Antibody substitutions against a Paraglaciecola oxidoreductase

Our target was a Gfo/Idh/MocA family oxidoreductase from Paraglaciecola sp., possibly a single domain of it: MSQTLNVALAAYGMSGQIFHAPLIAAHPHLKLACVVHRSGTSAKEHYPGVKVVRHYQQVLDDPDIHIVVVNTPNALHYPMARDALRAGKHVIVEKPFTTNITDGRDLIELAKHQSLMLTVFHNRRLQSGFKT

We began with this antibody Fv: VH: EVQLVQSGAEVKKPGESLKISCQAFGYDFDDYSIEWIRQMPGQGLEWIGLIIPLIGFTNYNENFKGQATLSADKSSSTAYLQWSSLKASDTAMYFCARTEKDASGTGFLLYWGQGTMVTVSS VL: DVVMTQTPLSLPVTPGEPASISCTSGQSLVNDNGNNALHWYLQKPGQSPKLLIYKASNRASGVPDRFSGSGSGTDFTLKISRVEAEDVGVYFCSQSLTLSSTFGQGTKLEIK

The two are predicted to dock like this:
Amino acid sequence: MSQTLNVALAAYGMSGQIFHAPLIAAHPHLKLACVVHRSGTSAKEHYPGVKVVRHYQQVLDDPDIHIVVVNTPNALHYPMARDALRAGKHVIVEKPFTTNITDGRDLIELAKHQSLMLTVFHNRRLQSGFKT
Amino acid sequence: EVQLVQSGAEVKKPGESLKISCQAFGYDFDDYSIEWIRQMPGQGLEWIGLIIPLIGFTNYNENFKGQATLSADKSSSTAYLQWSSLKASDTAMYFCARTEKDASGTGFLLYWGQGTMVTVSS
Amino acid sequence: DVVMTQTPLSLPVTPGEPASISCTSGQSLVNDNGNNALHWYLQKPGQSPKLLIYKASNRASGVPDRFSGSGSGTDFTLKISRVEAEDVGVYFCSQSLTLSSTFGQGTKLEIK
Repeated sequence: MSQTLNVALAAYGMSGQIFHAPLIAAHPHLKLACVVHRSGTSAKEHYPGVKVVRHYQQVLDDPDIHIVVVNTPNALHYPMARDALRAGKHVIVEKPFTTNITDGRDLIELAKHQSLMLTVFHNRRLQSGFKT
Repeated sequence: EVQLVQSGAEVKKPGESLKISCQAFGYDFDDYSIEWIRQMPGQGLEWIGLIIPLIGFTNYNENFKGQATLSADKSSSTAYLQWSSLKASDTAMYFCARTEKDASGTGFLLYWGQGTMVTVSS
Repeated sequence: DVVMTQTPLSLPVTPGEPASISCTSGQSLVNDNGNNALHWYLQKPGQSPKLLIYKASNRASGVPDRFSGSGSGTDFTLKISRVEAEDVGVYFCSQSLTLSSTFGQGTKLEIK
């Protein structure tokens, strides 16, 4: 049993580095456990305990990963979220959720059927001139 | 200054539902978890569950699954506890508390709300 | 569920005397980082619980040094070196080994 939920980032570009990783690493019940980064290892410089993998399937196959953040290009949101849910992972998707209503409904039903969390991540800190 | 402010006392009849609120002040609501604890009159503390508002994840005491529902509204920095089909034995003080950050990723409860007294009687 | 058992459940104390409360768990509370996920709270009459000790032996900010915690694994102790009138209330141990928590039954400390 773990004291934290292990989170993987599906990509480690600007949104992963600036928004997702810092929020996850600081949270008392979350751990930044893994990032998918095709050609770099810079995540280890800031997060020494993080595992860097080159392929998304490695995240899906890892039983120690509980949550996947789908922070990839919009066209990939649906297939990557679907595959993570099918692998038994809770899923957070960067906005926009999906590119069409049918795909969004499919994901919601899949998450409900599997009793998994599915949510859309809004980065309120980029909107910092604001308050919600 | 960190503060959790809960909604006021409620009197309910058996079979009714409950929704109480816990509004957070003085910190970024998305950075911490909220845990809920109840205390029946003259009794000890019972953990109900937690919510991670950042992602909407919830975890419950097995004894309260199907009765308790935790939710959060990030726009108002407010956590909610809902309780369905109240019984007289659900008469209790209900507390929310913020899970403190620890380097090991485990929590302890430093900041507590003032409590919401819920009385369930015919 | 991790069962937490406190003794005694009632603790009358003469002011100025020491007090000791025991908490035992049904399984080791040592987490993956080697820390004891065991905490102590005081609930004074009419108030919300307040953190006294976290991770077995660390005093929370503002807690007087007459309070100390010790123990490891399954057996833990809270000590008050000299009880003062303001220490009256119910003391709870709690575990946070996983994403679930449990509390001991509570120990009511009263002045004789």

The site centred on target His27, Pro28 and His29 and the target's N-terminus, with a largely hydrophobic patch at target Leu5, Ile92, Met117 and Phe121. Heavy Asp28 and Asp31 also formed salt bridges with target Arg125. Numbering runs sequentially along each chain, rather than by an antibody scheme. Every structure and binding change here came from computer prediction, not from the bench.

The first candidate combined heavy S33H, heavy G56I and light T98I. The model suggested that these left affinity far lower than before. Heavy Ser33 had hydrogen-bonded to target His29, heavy Gly56 had grazed target Met117, and light Thr98 had rested on target Met1. All three replacements were bulkier, so crowding was plausible, but no reliable complex emerged to show it.

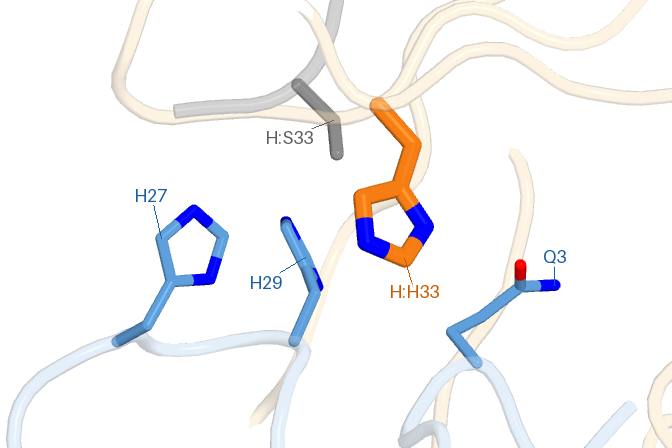
Heavy S33H, with the old side chain gray, the new one orange, and target Gln3, His27 and His29 blue. Here and below, any dashes link polar atoms that lie close in one sampled model; the text follows the consensus of the predictions, so the two can differ.

Next came heavy D28E, D30T and G107I, which rendered the binder far stickier in the prediction. Heavy Gly107 had made no steady contact, whereas isoleucine lay against target Gln3, Pro28 and His29, and heavy Tyr32 now met that proline too. Heavy Glu28 gave up the salt bridge and only brushed target Lys131, while heavy position 30 stayed peripheral. The added nonpolar packing was a likely explanation, though G107I was never tested alone. This candidate became the parent, the design on which later substitutions were made.

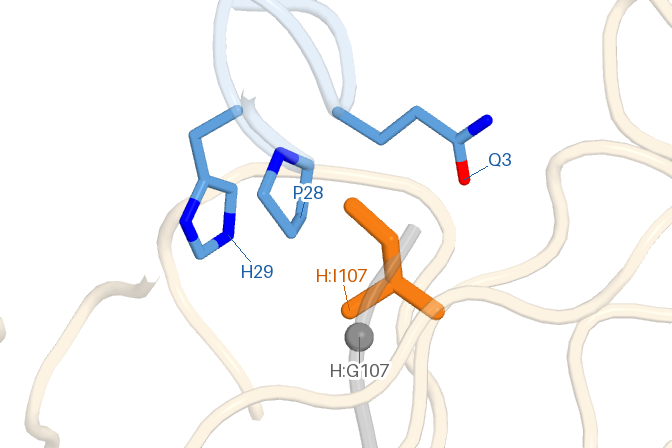
Heavy G107I with target Gln3, Pro28 and His29.

With heavy E28M, heavy L54K and light N31D, one would have expected much weaker binding than the parent's. Heavy Leu54 had packed against target Leu23 and Phe121, and lysine kept only the phenylalanine. Placing a charge on that greasy surface was probably costly. Heavy Met28 found no steady partner, light position 31 still only skimmed target Gln3, and heavy Gly105 lost its backbone hydrogen bond to that glutamine.

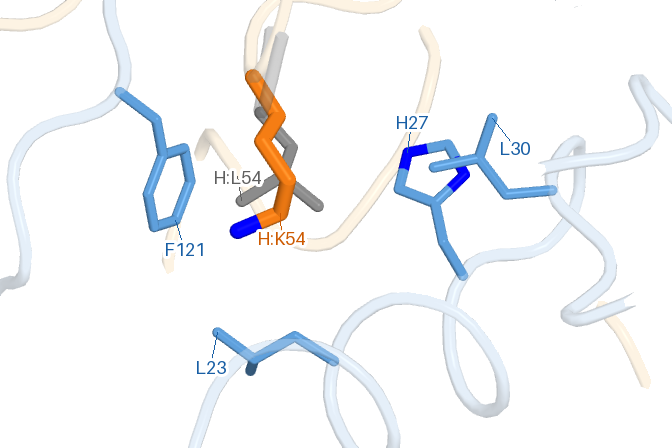
Heavy L54K with target Leu23, His27, Leu30 and Phe121.

Heavy D31E and I52W together left modelled affinity far lower. Heavy Asp31 had scarcely touched the target, but heavy Ile52 had fitted against target His27 and His29. Tryptophan may have been too large for that space, although the candidate could not be placed with confidence.

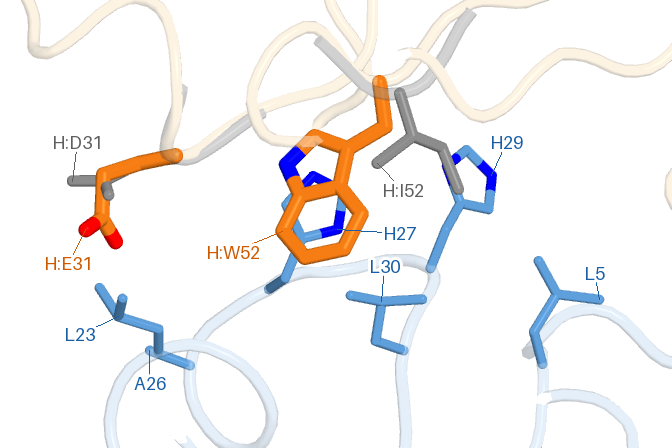
Heavy I52W and D31E laid onto the parent's pose, with target residues including Leu23, His27 and His29.

The light-chain pair L97Y and L99S made the binder much less sticky, by the model's account. Light Leu99 had reached target Met1, Gln3, Leu5 and His29, with a backbone hydrogen bond to target Ser2. Serine offered only a backbone bond to target Met1. Light position 97 remained marginal, so losing the leucine's broad hydrophobic contact seemed the likelier cause.

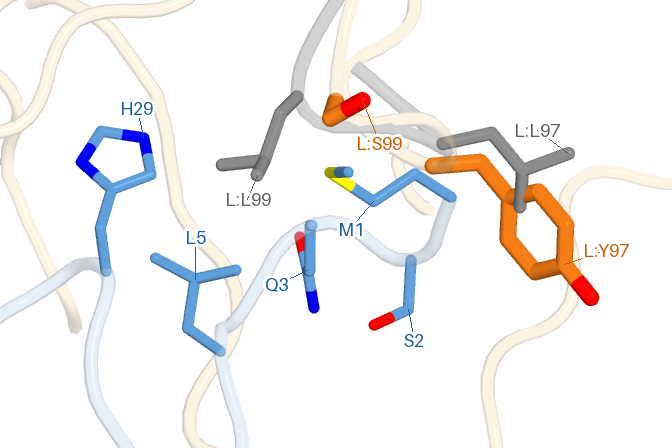
Light L99S and L97Y with target Met1, Ser2, Gln3, Leu5 and His29.

A candidate carrying heavy I52N, heavy L54K and light L97Y was expected to bind far more weakly than the parent. It gave no dependable structure. In the parent, heavy Ile52 had covered target His27 and His29, and heavy Leu54 had covered target Leu23 and Phe121. Making both polar presumably undermined that packing.

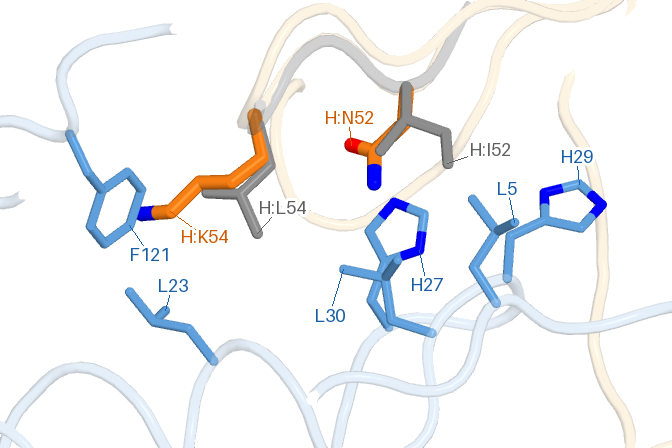
Heavy L54K and I52N laid onto the parent's pose, with target residues including Leu23, His27, His29 and Phe121.

For heavy E35Y, light N33Y and light L99H, the model indicated a large fall in affinity. Histidine at light position 99 retained only target Gln3 among the leucine's partners, and neither tyrosine gained a substantial contact. Heavy Ile52 also slipped off target His27. As with serine, a more polar residue appeared to be a poor substitute for light Leu99.

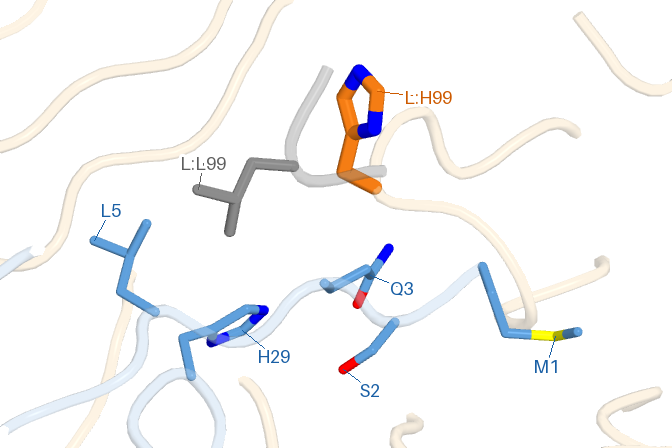
Light L99H with target Met1, Ser2, Gln3, Leu5 and His29.

Heavy S33Y, heavy L50I and light S96E rendered the binder far less sticky in the calculation. Heavy Leu50 and light Ser96 had only grazed the target, while heavy Ser33 had supplied its hydrogen bond to target His29. The new contacts were too uncertain to read. Both candidates with a ring at heavy position 33 had ended this way, hinting at a need for something small.

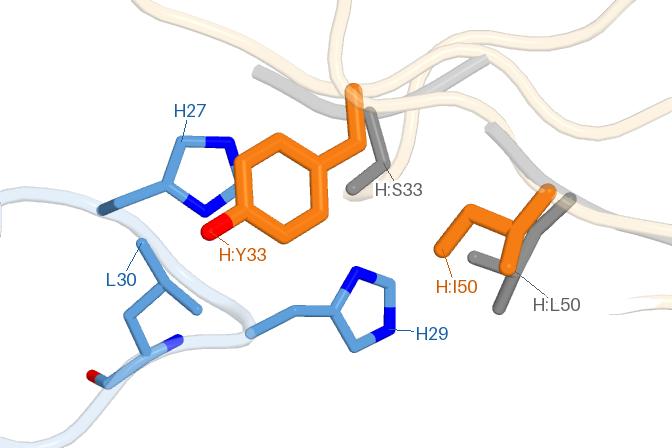
Heavy S33Y and L50I laid onto the parent's pose, with target His27, His29 and Leu30.

One would have expected the candidate with heavy G56L, T99R and G105F to bind much more weakly. Heavy Thr99 had sat against target His29, and the backbone of heavy Gly105 had bonded to target Gln3. A long, charged arginine might not have fitted, and replacing two glycines might have strained the loops. Without a trustworthy complex, these remained guesses.

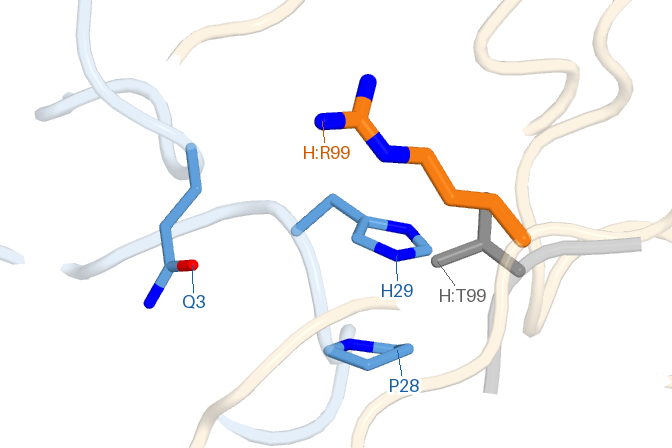
Heavy T99R with target Gln3, Pro28 and His29.

Heavy E28D, L50Y and K101N left predicted affinity lower than the parent's. Heavy Asp28 made no steady contact. Heavy Tyr50 gained packing against target His29 and a hydrogen bond to the backbone of target Gln3. Heavy Asn101 kept lysine's contact with target Pro28 and bonded to its backbone. However, light Thr98 left target Met1, light Leu99 left target Leu5, and heavy Gly105 lost its bond. The new polar contacts apparently failed to repay those losses.

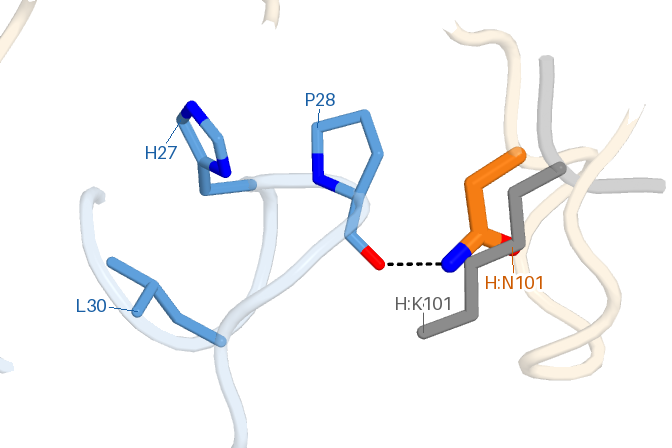
Heavy K101N with target His27, Pro28 and Leu30.

Heavy K101P and T106V made the binder stickier in the model. Proline lay against target Pro28 as lysine had, and valine brushed target Gln3 where threonine had made no steady contact. Heavy Leu50 gained target His29, while light Leu99 lost target Met1. These modest shifts explained little, but proline restricts the backbone and may have steadied the third heavy-chain binding loop, CDR-H3. Both substitutions passed into the new parent.

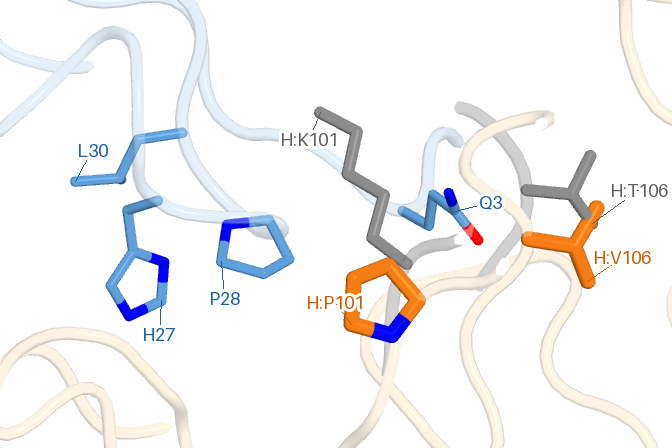
Heavy K101P and T106V with target Gln3, His27, Pro28 and Leu30.

Against that parent, heavy L54F, heavy T99D and light S96F were predicted to weaken binding greatly. Yet each added something: heavy Phe54 reached target Leu30, heavy Asp99 hydrogen-bonded to target His29, and light Phe96 pressed against target Gln3 and His29. Meanwhile heavy Tyr32, Phe57 and Ile107 lost contact with target Pro28, Met117 and Gln3, respectively. The rings may have displaced useful packing, or burying aspartate's charge may have cost more than its bond returned.

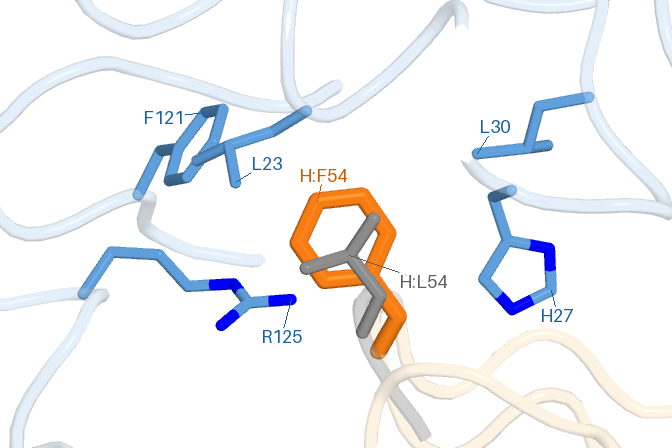
Heavy L54F with target Leu23, His27, Leu30, Phe121 and Arg125.

The model suggested that heavy E28D, heavy D31A and light A37V left affinity about where it was. Heavy Asp28 picked up target Phe130, heavy Ala31 skimmed target His27 and Pro28 just as aspartate had, and light Val37 stayed out of contact. Heavy Leu50 lost its packing against target His29. These looked like minor trades, and the parent was retained.

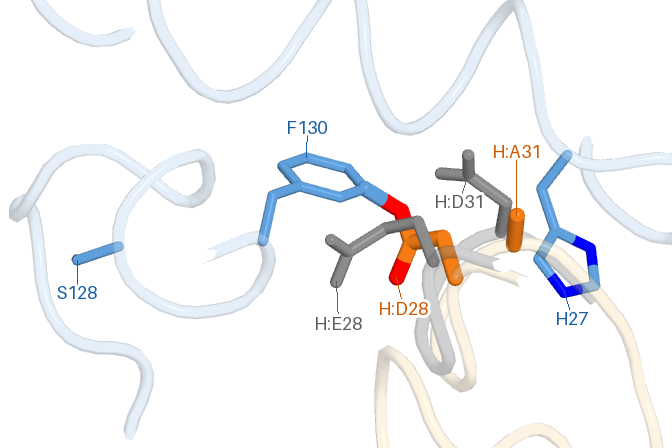
Heavy D31A and E28D with target His27, Ser128 and Phe130.

Heavy D31A, A103P and L109P together rendered the binder stickier in the prediction. Alanine kept the same glancing contacts, and heavy positions 103 and 109 had no steady target contact before or after. Target Gln3, however, exchanged its bond to the backbone of heavy Gly105 for bonds to the backbones of heavy Ile107 and light Ser96. Since D31A had also appeared in a neutral candidate, reshaping of the loop by the prolines was a reasonable inference. All three substitutions were carried forward.

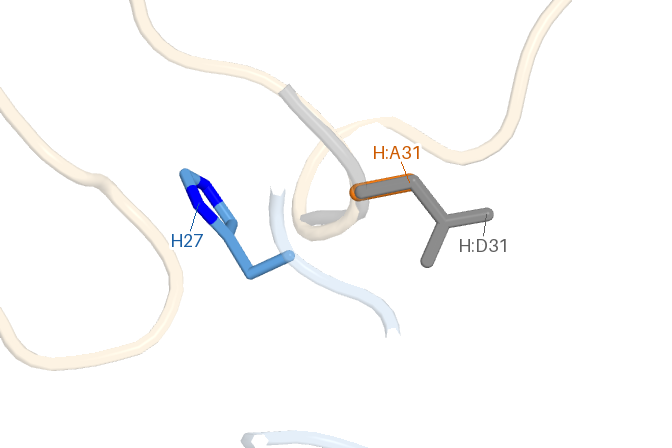
Heavy D31A with target His27.

With heavy A31L, P101K and L110S, one would have expected weaker binding than the parent's. Heavy Leu31 extended toward target Leu23 and Ala26 but only grazed them, heavy Lys101 still met target Pro28, and heavy position 110 remained off the interface. Light Leu97 lost target Met1. The result fitted a structural role for heavy Pro101, without isolating it, and the parent stood.

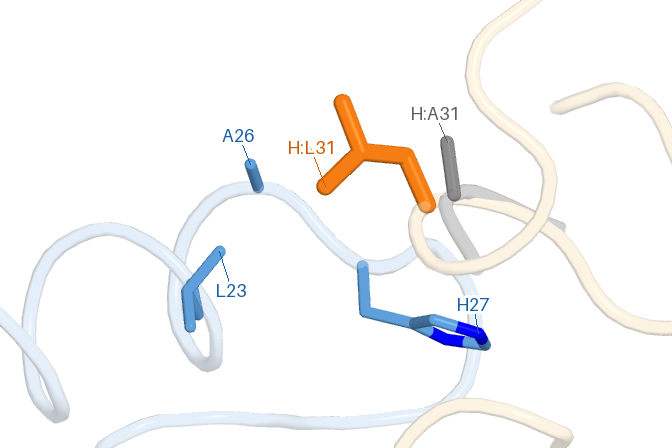
Heavy A31L with target Leu23, Ala26 and His27.

The best design overall thus carried heavy D28E, D30T, D31A, K101P, A103P, T106V, G107I and L109P, with the light chain unchanged. Its interface was confidently modelled, and it was predicted to bind far better than the start.

Its sequence was: VH: EVQLVQSGAEVKKPGESLKISCQAFGYEFTAYSIEWIRQMPGQGLEWIGLIIPLIGFTNYNENFKGQATLSADKSSSTAYLQWSSLKASDTAMYFCARTEPDPSGVIFPLYWGQGTMVTVSS VL: DVVMTQTPLSLPVTPGEPASISCTSGQSLVNDNGNNALHWYLQKPGQSPKLLIYKASNRASGVPDRFSGSGSGTDFTLKISRVEAEDVGVYFCSQSLTLSSTFGQGTKLEIK

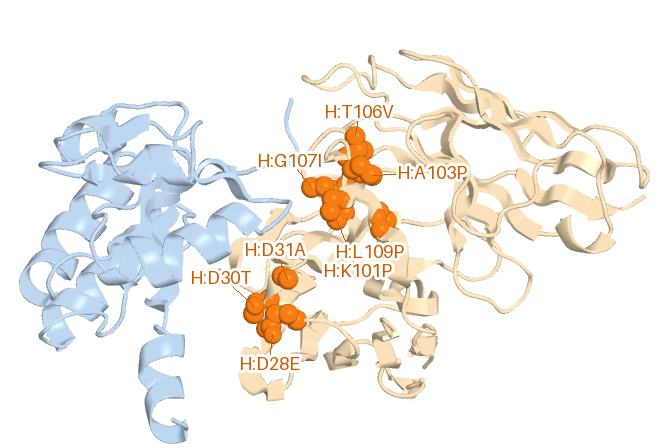
The whole final complex, with the target pale blue, the binder pale orange, and side chains that differ from the start as orange spheres.

So what did this target want from a binder? Bearing in mind that substitutions always came in groups, the predictions favored close packing around target His27, Pro28 and His29. That meant isoleucines at heavy positions 52 and 107, the ring of heavy Tyr32, and small hydroxyl side chains at heavy Ser33 and Thr99. They favored nonpolar cover for the neighbouring patch, with heavy Leu54 on target Leu23 and Phe121, heavy Ile55 on target Leu30 and Ile92, and heavy Phe57 on target Leu5, His90 and Met117. At the target's N-terminus, they favored leucine at light position 99 and backbone hydrogen bonds to target Gln3, perhaps helped by prolines shaping CDR-H3.

The predictions went against candidates that put polar or charged residues at heavy positions 52 and 54 or light position 99, a charge at heavy position 99, or aromatic bulk at heavy positions 33, 52 and 54. They also gave little reason to preserve the starting salt bridges, or to add hydrogen bonds at the expense of packing already in place.